The target is a Pseudomonas protein containing a fimbrial-type adhesion domain. The site of interest is a long stretch of loop and the strands beside it, and the binder is a 125-residue nanobody. All structures and binding effects described here are computed predictions, not measurements.

Target sequence: MIRKLMASAAVVALSTASLTAFAANAGPDTGEIRFNGKIVEKTCTVAVNGVVSPAIANVTLPEANASLLQLPGNTTGDTPFTISVKDCLTNSGQAQVVFYSSNSDGNYLRNIAATDPADNALLELTDNNGNPLDLIGGTSTGLTLTAGQGSAVYKVRYYAKAAVTPGAVESTATYVISYP

Starting nanobody: EVQLVESGGGVVQPGGSLRLSCAASGFTFSLYAMSWVRQAPGKGPEWVSSIDGFDDMTLYADSVKGRFTISRDNSKNTLYLQMNSLRPEDTALYYCARDNGNTNTYVPLDHIDHSSQGTLVTVSS

Structure prediction before any mutation:
Amino acid sequence: MIRKLMASAAVVALSTASLTAFAANAGPDTGEIRFNGKIVEKTCTVAVNGVVSPAIANVTLPEANASLLQLPGNTTGDTPFTISVKDCLTNSGQAQVVFYSSNSDGNYLRNIAATDPADNALLELTDNNGNPLDLIGGTSTGLTLTAGQGSAVYKVRYYAKAAVTPGAVESTATYVISYP
Amino acid sequence: EVQLVESGGGVVQPGGSLRLSCAASGFTFSLYAMSWVRQAPGKGPEWVSSIDGFDDMTLYADSVKGRFTISRDNSKNTLYLQMNSLRPEDTALYYCARDNGNTNTYVPLDHIDHSSQGTLVTVSS
């Protein structure tokens, strides 16, 4: 059968059970079944702005004037970032991207800056068209795979819960990609 | 710690070539984007080139495009800058830097979180 196995990191292979030769002298209601398989690590290389998971990518928003964030719902500083995948076992189809955060405030990212935090400032995640993503309901956005690779653009922006005071803004989000 | 140690600087004549190397340690080199930055005497830092961790996609400043080539060898944890057709205005302290993402449209330097101390390149006749 397979006499030498080469394992590639992050590759998933499903193997079918191999047919085995039945021994001719087995007893009348008996037989041998041989099961062969391979366990591999599924791979799809994932990056945010060219920084490959599990390394943490940082996305820096431009400085914003608090005067633009004085009413609830005001937004500014829309900053794109790209999630890219390659070497996926699935050659084509729609992967689904969902964002989560342990630092959420409803559908927004809470400001967790340790020093001199801006008050009433949140961050909002959107798709490339500026449509807000639902962090609670897990809005799924598509990422089209072609030849085992693809990318999708998202944005992050400042969001005013109430009149924002000057200060630092920092938060985190986790993404999960589901493949078809 | 993250450590970045560069080498390969020196004095060359105009039109000459140099190859800079940057040895990385203390982090998983292959996951990160990497950049070269230079600082000419009396000037602020200037981004030169970047290479990402995903596809080795490269970016160049207009001032060096076509003359400089960034590359990386993930098996050796080493970043390279091949500098050809050197000009006197390329005289600067060159340093390598770890880049944690490039989404800022103002200055690419905003994403640099660690840098080396630099190696001097002097282009003079």
């Amino acid at each position: 059968m397979i006499r030498k196995l080469m394992a590639s990191a992050a590759v998933v292979a499903l193997s079918t059970a191999s047919l085995t030769a039945f021994a001719a002298n087995a007893g009348p209601d008996t037989g041998e079944i041989r099961f062969n398989g391979k366990i591999v690590e599924k791979t799809c290389t994932v990056a945010v702005n060219g920084v490959v998971s599990p390394a943490i990518a940082n996305v820096t928003l431009p400085e914003a004037n608090a005067s633009l964030l004085q009413l609830p719902g005001n937004t500014t500083g829309d900053t794109p970032f790209t999630i890219s995948v390659k070497d996926c076992l699935t050659n084509s189809g729609q992967a689904q991207v969902v964002f989560y955060s342990s630092n959420s405030d409803g559908n927004y990212l809470r400001n967790i800056a340790a020093t001199d935090p801006a008050d009433n400032a949140l961050l909002e995640l959107t798709d490339n068209n500026g449509n807000p993503l639902d962090l609670i309901g897990g809005t799924s956005t598509g990422l089209t795979l072609t030849a085992g690779q693809g990318s999708a653009v998202y944005k992050v922006r400042y969001y005013a819960k109430a009149a924002v005071t000057p200060g630092a803004v920092e938060s985190t989000a986790t993404y999960v990609i589901s493949y078809p | 710690e993250v450590q970045l140690v560069e080498s390969g600087g020196g004095v060359v004549q105009p039109g000459g070539s140099l190859r800079l190397s940057c040895a990385a340690s203390g982090f998983t080199f292959s996951l990160y984007a990497m950049s070269w930055v230079r600082q000419a005497p009396g000037k602020g830092p200037e981004w030169v080139s970047s290479i990402d961790g995903f596809d080795d996609m490269t970016l160049y400043a207009d001032s060096v495009k076509g003359r400089f080539t960034i590359s990386r060898d993930n098996s050796k944890n080493t970043l390279y800058l091949q500098m050809n057709s050197l000009r006197p205005e390329d005289t600067a302290l060159y340093y390598c830097a770890r880049d944690n993402g490039n989404t800022n449209t103002y200055v690419p330097l905003d994403h640099i979180d660690h840098s080396s101390q630099g190696t001097l390149v002097t282009v003079s006749s």

Residues are numbered sequentially along each chain, not by an antibody scheme. In the starting model, the nanobody holds the target loop through backbone-to-backbone hydrogen bonds: binder Leu31 with target Val52, binder Gly53 with target Gly50, and binder Asn100 with target Asn58. Each mutant is built on, and compared with, the working design, meaning the best sequence so far. Mutations always refer to the binder.

## Mutant 1: F54Q

The F54Q mutant is predicted to engage the target far less strongly than the starting design. Binder Phe54 lies against target Thr45, Ala47, Gly50, Ser84, Val85 and Lys86, and its backbone hydrogen-bonds to that lysine. With glutamine, the model finds no reliable binding position. A flexible, polar side chain probably cannot cover this patch as a flat aromatic ring does.

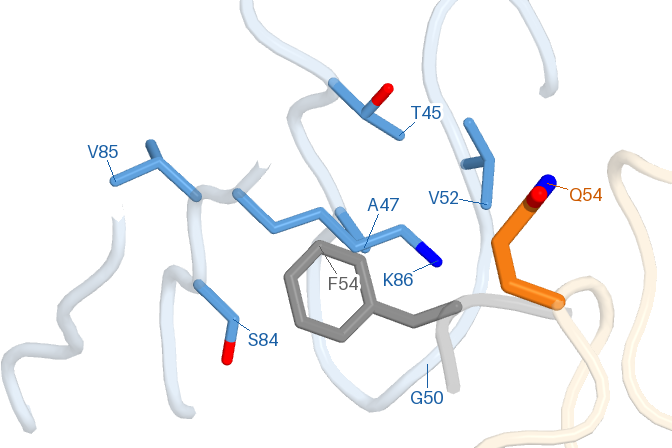
F54Q near target Thr45, Ala47 and Lys86, with the old side chain in gray, the new one in orange and target residues in blue. Each close-up shows one of several predicted models, with close polar atoms joined by dashes; the text counts only contacts that most of the models share.

## Mutant 2: N100L/T103F

The predicted effect of N100L/T103F on binding is strongly negative. Binder Asn100 rests against its backbone partner, target Asn58, while binder Thr103 meets target Asn49. The mutant has no convincing docked arrangement. Hydrophobic side chains may suit these polar neighbors poorly, though neither mutation can be blamed alone.

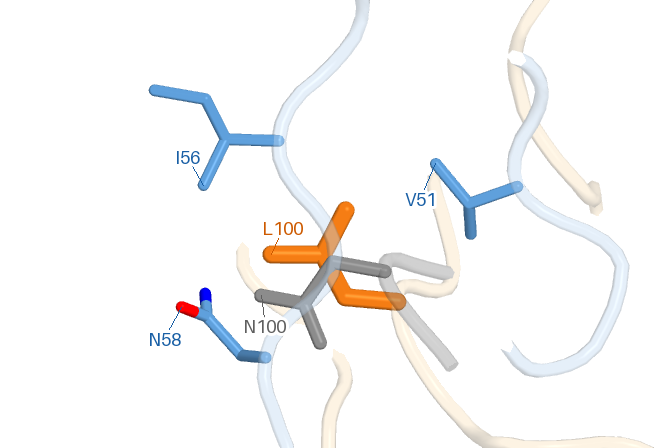
N100L beside target Val51, Ile56 and Asn58.

## Mutant 3: D52N/D99L

Swap in D52N/D99L and the nanobody is expected to end up a much weaker binder. Binder Asp52 sits against target Gly50, and binder Asp99 only grazes target Val51. Both lose their negative charge, and the placement of the nanobody becomes uncertain. Such modest contacts do not explain so large a drop.

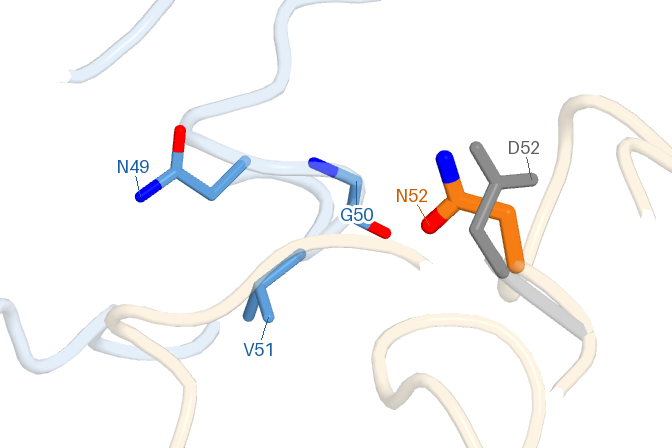
D52N with target Asn49, Gly50 and Val51.

## Mutant 4: N104G

Set against the working design, N104G comes out ahead in predicted binding. Neither asparagine nor glycine makes lasting contact with the target here, and the gains appear elsewhere: binder Asn102 forms a backbone-to-backbone hydrogen bond with target Asn49, and binder His111 settles against target Asn58. Glycine allows backbone angles that other residues resist, which may let this binder loop fit better. N104G joins the working design.

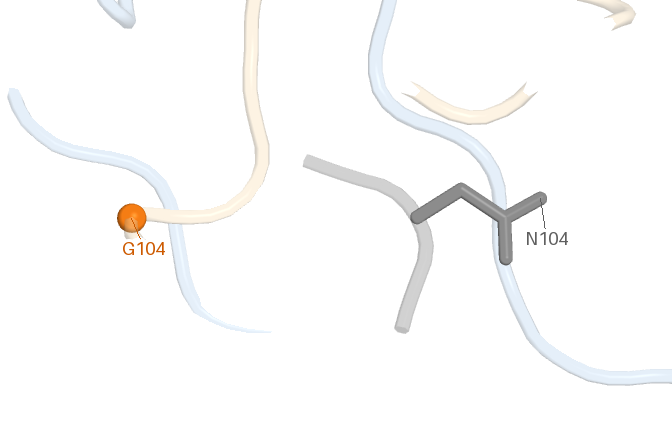
N104G, with no target residue close enough to be drawn.

## Mutant 5: D52S

D52S is predicted to leave the nanobody far less potent at binding than the working design. Binder Asp52 touches target Gly50, whereas the serine version cannot be placed with confidence. This single mutation shows that the position matters in its own right. The aspartate may help shape its own loop, but the contact alone does not reveal the reason.

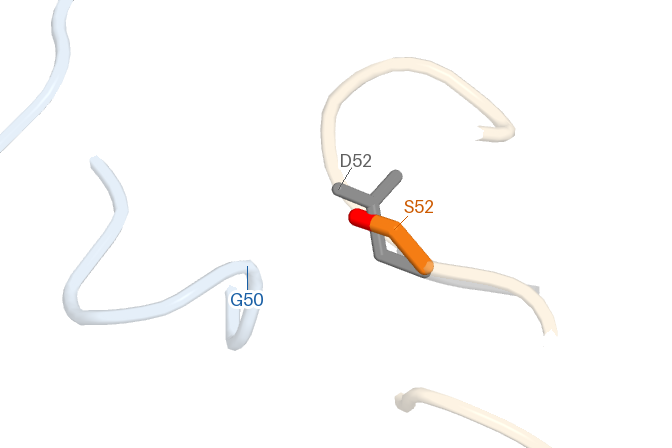
D52S next to target Gly50.

## Mutant 6: L31Y/F54K

The L31Y/F54K mutant engages the target much more weakly than the working design in the model. Binder Leu31 nestles against target Val52, Pro54 and Ala55, and binder Phe54 covers the strand patch. No dependable complex emerges once both change. Lysine would bring a positive charge near target Lys86, and losing the ring could be enough to account for the result, so the tyrosine's effect is unknown.

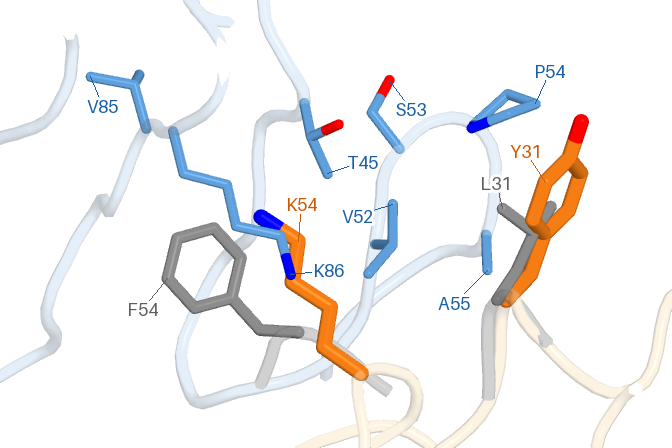
L31Y/F54K among target Thr45, Val52, Pro54, Ala55 and Lys86.

## Mutant 7: F54D/N102L

F54D/N102L has a large negative effect on computed binding. In the working design, binder Phe54 and Asn102 pair their backbones with target Gly50 and Asn49, respectively. The mutant's contacts are too uncertain to read. Aspartate is short and costly to bury, so it is probably a poor substitute for the ring, even with target Lys86 nearby. The leucine may add to the loss.

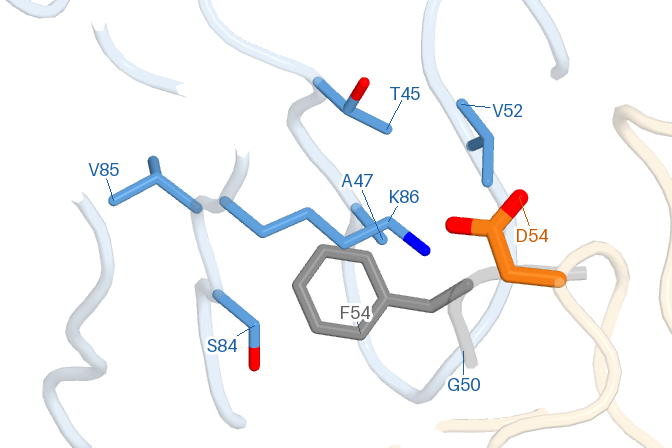
F54D with target Thr45, Ala47, Ser84, Val85 and Lys86.

## Mutant 8: L31G/D99E

Introduce L31G/D99E and predicted binding falls far below that of the working design. Glycine removes the binder side chain that meets target Val52, Pro54 and Ala55, while glutamate lengthens the acidic residue that brushes target Val51. The nanobody no longer docks convincingly. Lost packing, a looser backbone or a displaced charge could each contribute.

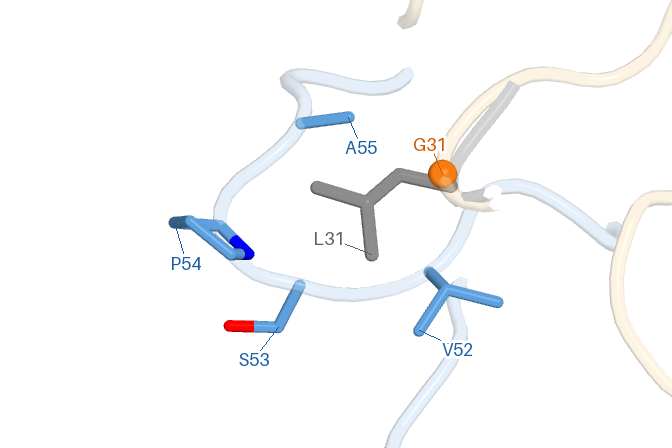
L31G beside target Val52, Ser53, Pro54 and Ala55.

## Mutant 9: G53Y/F54Q

Compared with the working design, G53Y/F54Q underperforms by a wide margin in predicted binding. Binder Gly53 and Phe54 both hydrogen-bond to the backbone of target Gly50, and the mutant yields no trustworthy arrangement. Tyrosine may crowd this close approach, but F54Q is already damaging alone, so this says little about position 53.

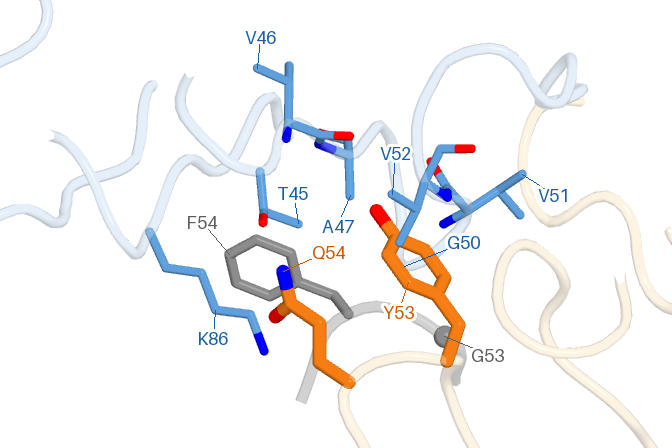
G53Y/F54Q near target Thr45, Ala47, Gly50, Val52 and Lys86.

## Mutant 10: G53E/G101S

G53E/G101S is expected to make the nanobody a far less potent binder. Binder Gly53 pairs with target Gly50, and binder Gly101 lightly brushes target Asn49 and Val51. With both glycines replaced, the model cannot settle on a complex. One or both positions may lack room for a side chain or need glycine's backbone freedom.

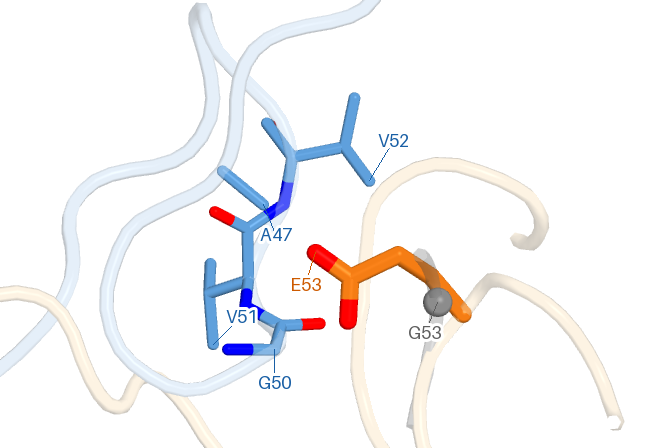
G53E with target Ala47, Gly50, Val51 and Val52.

## Mutant 11: L31N/N100Q

The L31N/N100Q mutant is predicted to engage the target more strongly than the working design. Binder Asn31 keeps the backbone bond and packing with target Val52, but gives up target Pro54 and Ala55. Binder Gln100 retains the contacts with target Asn58, adds another hydrogen bond to it and reaches target Ala57. Elsewhere, binder Asn102 loses its backbone-to-backbone bond with target Asn49.

Glutamine's extra reach plausibly outweighs these losses, although neither mutation is tested alone. Both join N104G in the working design.

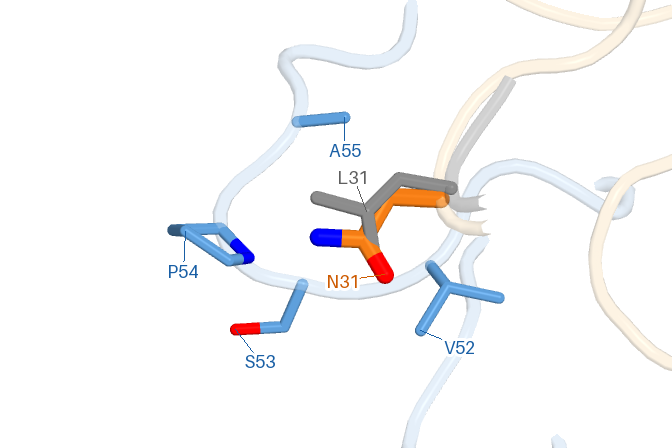
L31N alongside target Val52, Ser53, Pro54 and Ala55.

## Mutant 12: D55S/N102P

The modeled effect of D55S/N102P on binding is sharply negative. Binder Asp55 just reaches target Lys86, and the backbone of binder Asn102 still makes a hydrogen bond to target Asn49. The mutant has no well-defined position on the target. Serine may remove a helpful charge attraction, while proline, which is rigid and lacks a backbone NH, may disrupt the hydrogen bond.

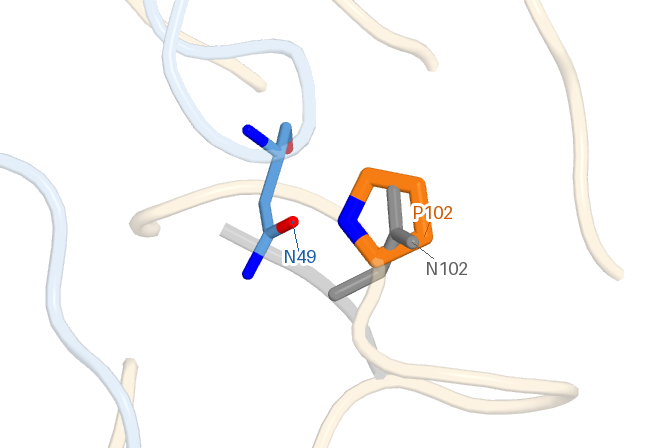
N102P next to target Asn49.

## Mutant 13: D52N/G53L

Swap in D52N/G53L and the predicted result is a far weaker binder. Binder Asp52 and Gly53 both meet target Gly50, and no reliable interface forms without them. This agrees with the earlier mutants at these positions and suggests that a close fit against the target loop leaves little tolerance for change.

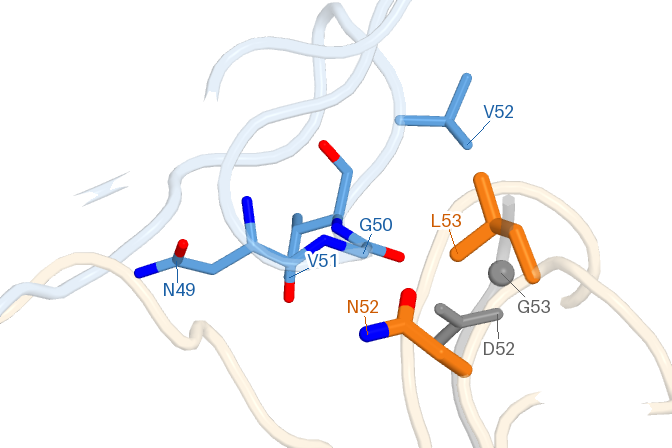
D52N/G53L with target Asn49, Gly50, Val51 and Val52.

## Mutant 14: F29L/A33R

Against the working design, F29L/A33R falls far behind in computed binding. Binder Phe29 has no persistent target contact, and binder Ala33 only skims target Gly50 and Val51. The mutant's docking is unresolved. Arginine may be too large for the space, or leucine may support the binder loop less well from within, but the contacts cannot settle this.

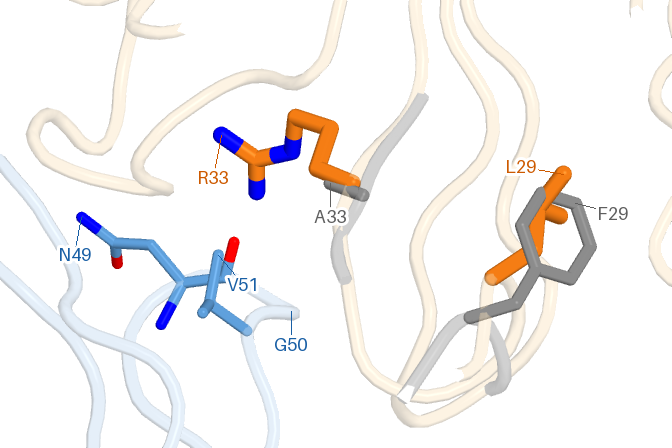
F29L/A33R with target Asn49, Gly50 and Val51.

## Mutant 15: T105P/P108T

T105P/P108T is predicted to render the nanobody more potent at binding than the working design. Neither original residue holds a steady contact with the target. Now binder Pro105 rests on target Pro80, and binder Thr108 on target Thr60. Binder Tyr106 also meets target Thr60, and binder Thr103 hydrogen-bonds to the backbone of target Asn49. Relocating the proline may reshape the binder loop so that more of it reaches the surface. The mutations are kept and share the credit.

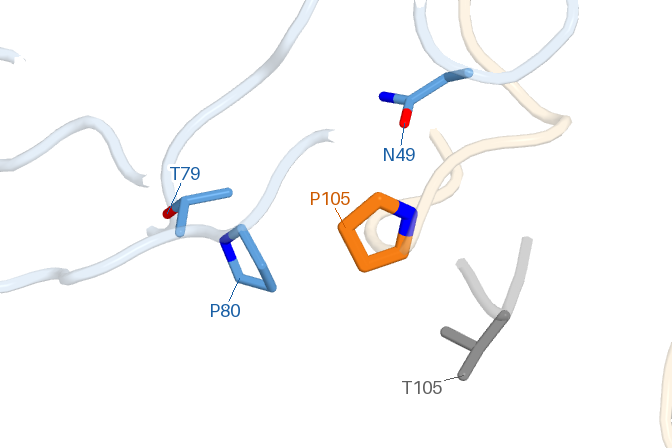
T105P near target Asn49, Thr79 and Pro80.

## The resulting design

The best design overall carries L31N/N100Q/N104G/T105P/P108T. Its predicted binding is far better than that of the start, and its modeled interface is moderately confident.

Final nanobody: EVQLVESGGGVVQPGGSLRLSCAASGFTFSNYAMSWVRQAPGKGPEWVSSIDGFDDMTLYADSVKGRFTISRDNSKNTLYLQMNSLRPEDTALYYCARDQGNTGPYVTLDHIDHSSQGTLVTVSS

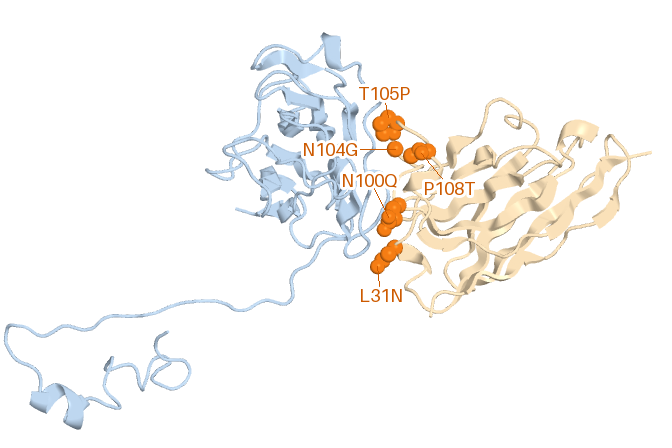
The whole final complex, with the target in pale blue, the binder in pale orange and side chains that differ from the start as orange spheres.

## What this target wants

The predictions favor a binder that pairs its backbone with the target loop at Gly50, Val52 and Asn58, and lays an aromatic ring, binder Phe54, across the neighboring strands. Beside that ring they favor binder Asp52 and a compact Gly53, although the glycine is only ever changed together with another residue. At binder position 31, both leucine and asparagine preserve the backbone bond to target Val52.

In the binder's long loop, the favored arrangement has polar Gln100 at target Asn58, Thr103 at target Asn49 and Pro105 at target Pro80. Binder Tyr106, Thr108 and His111 gather around target Thr60, and binder Gly104 appears to help indirectly.

The clearest changes to avoid are a polar or charged replacement for binder Phe54 and the loss of binder Asp52. With less certainty, since the evidence comes from paired mutations, the predictions also argue against added bulk at binder positions 33, 53 and 101, hydrophobic residues at 100 and 103, glycine at 31 and proline at 102.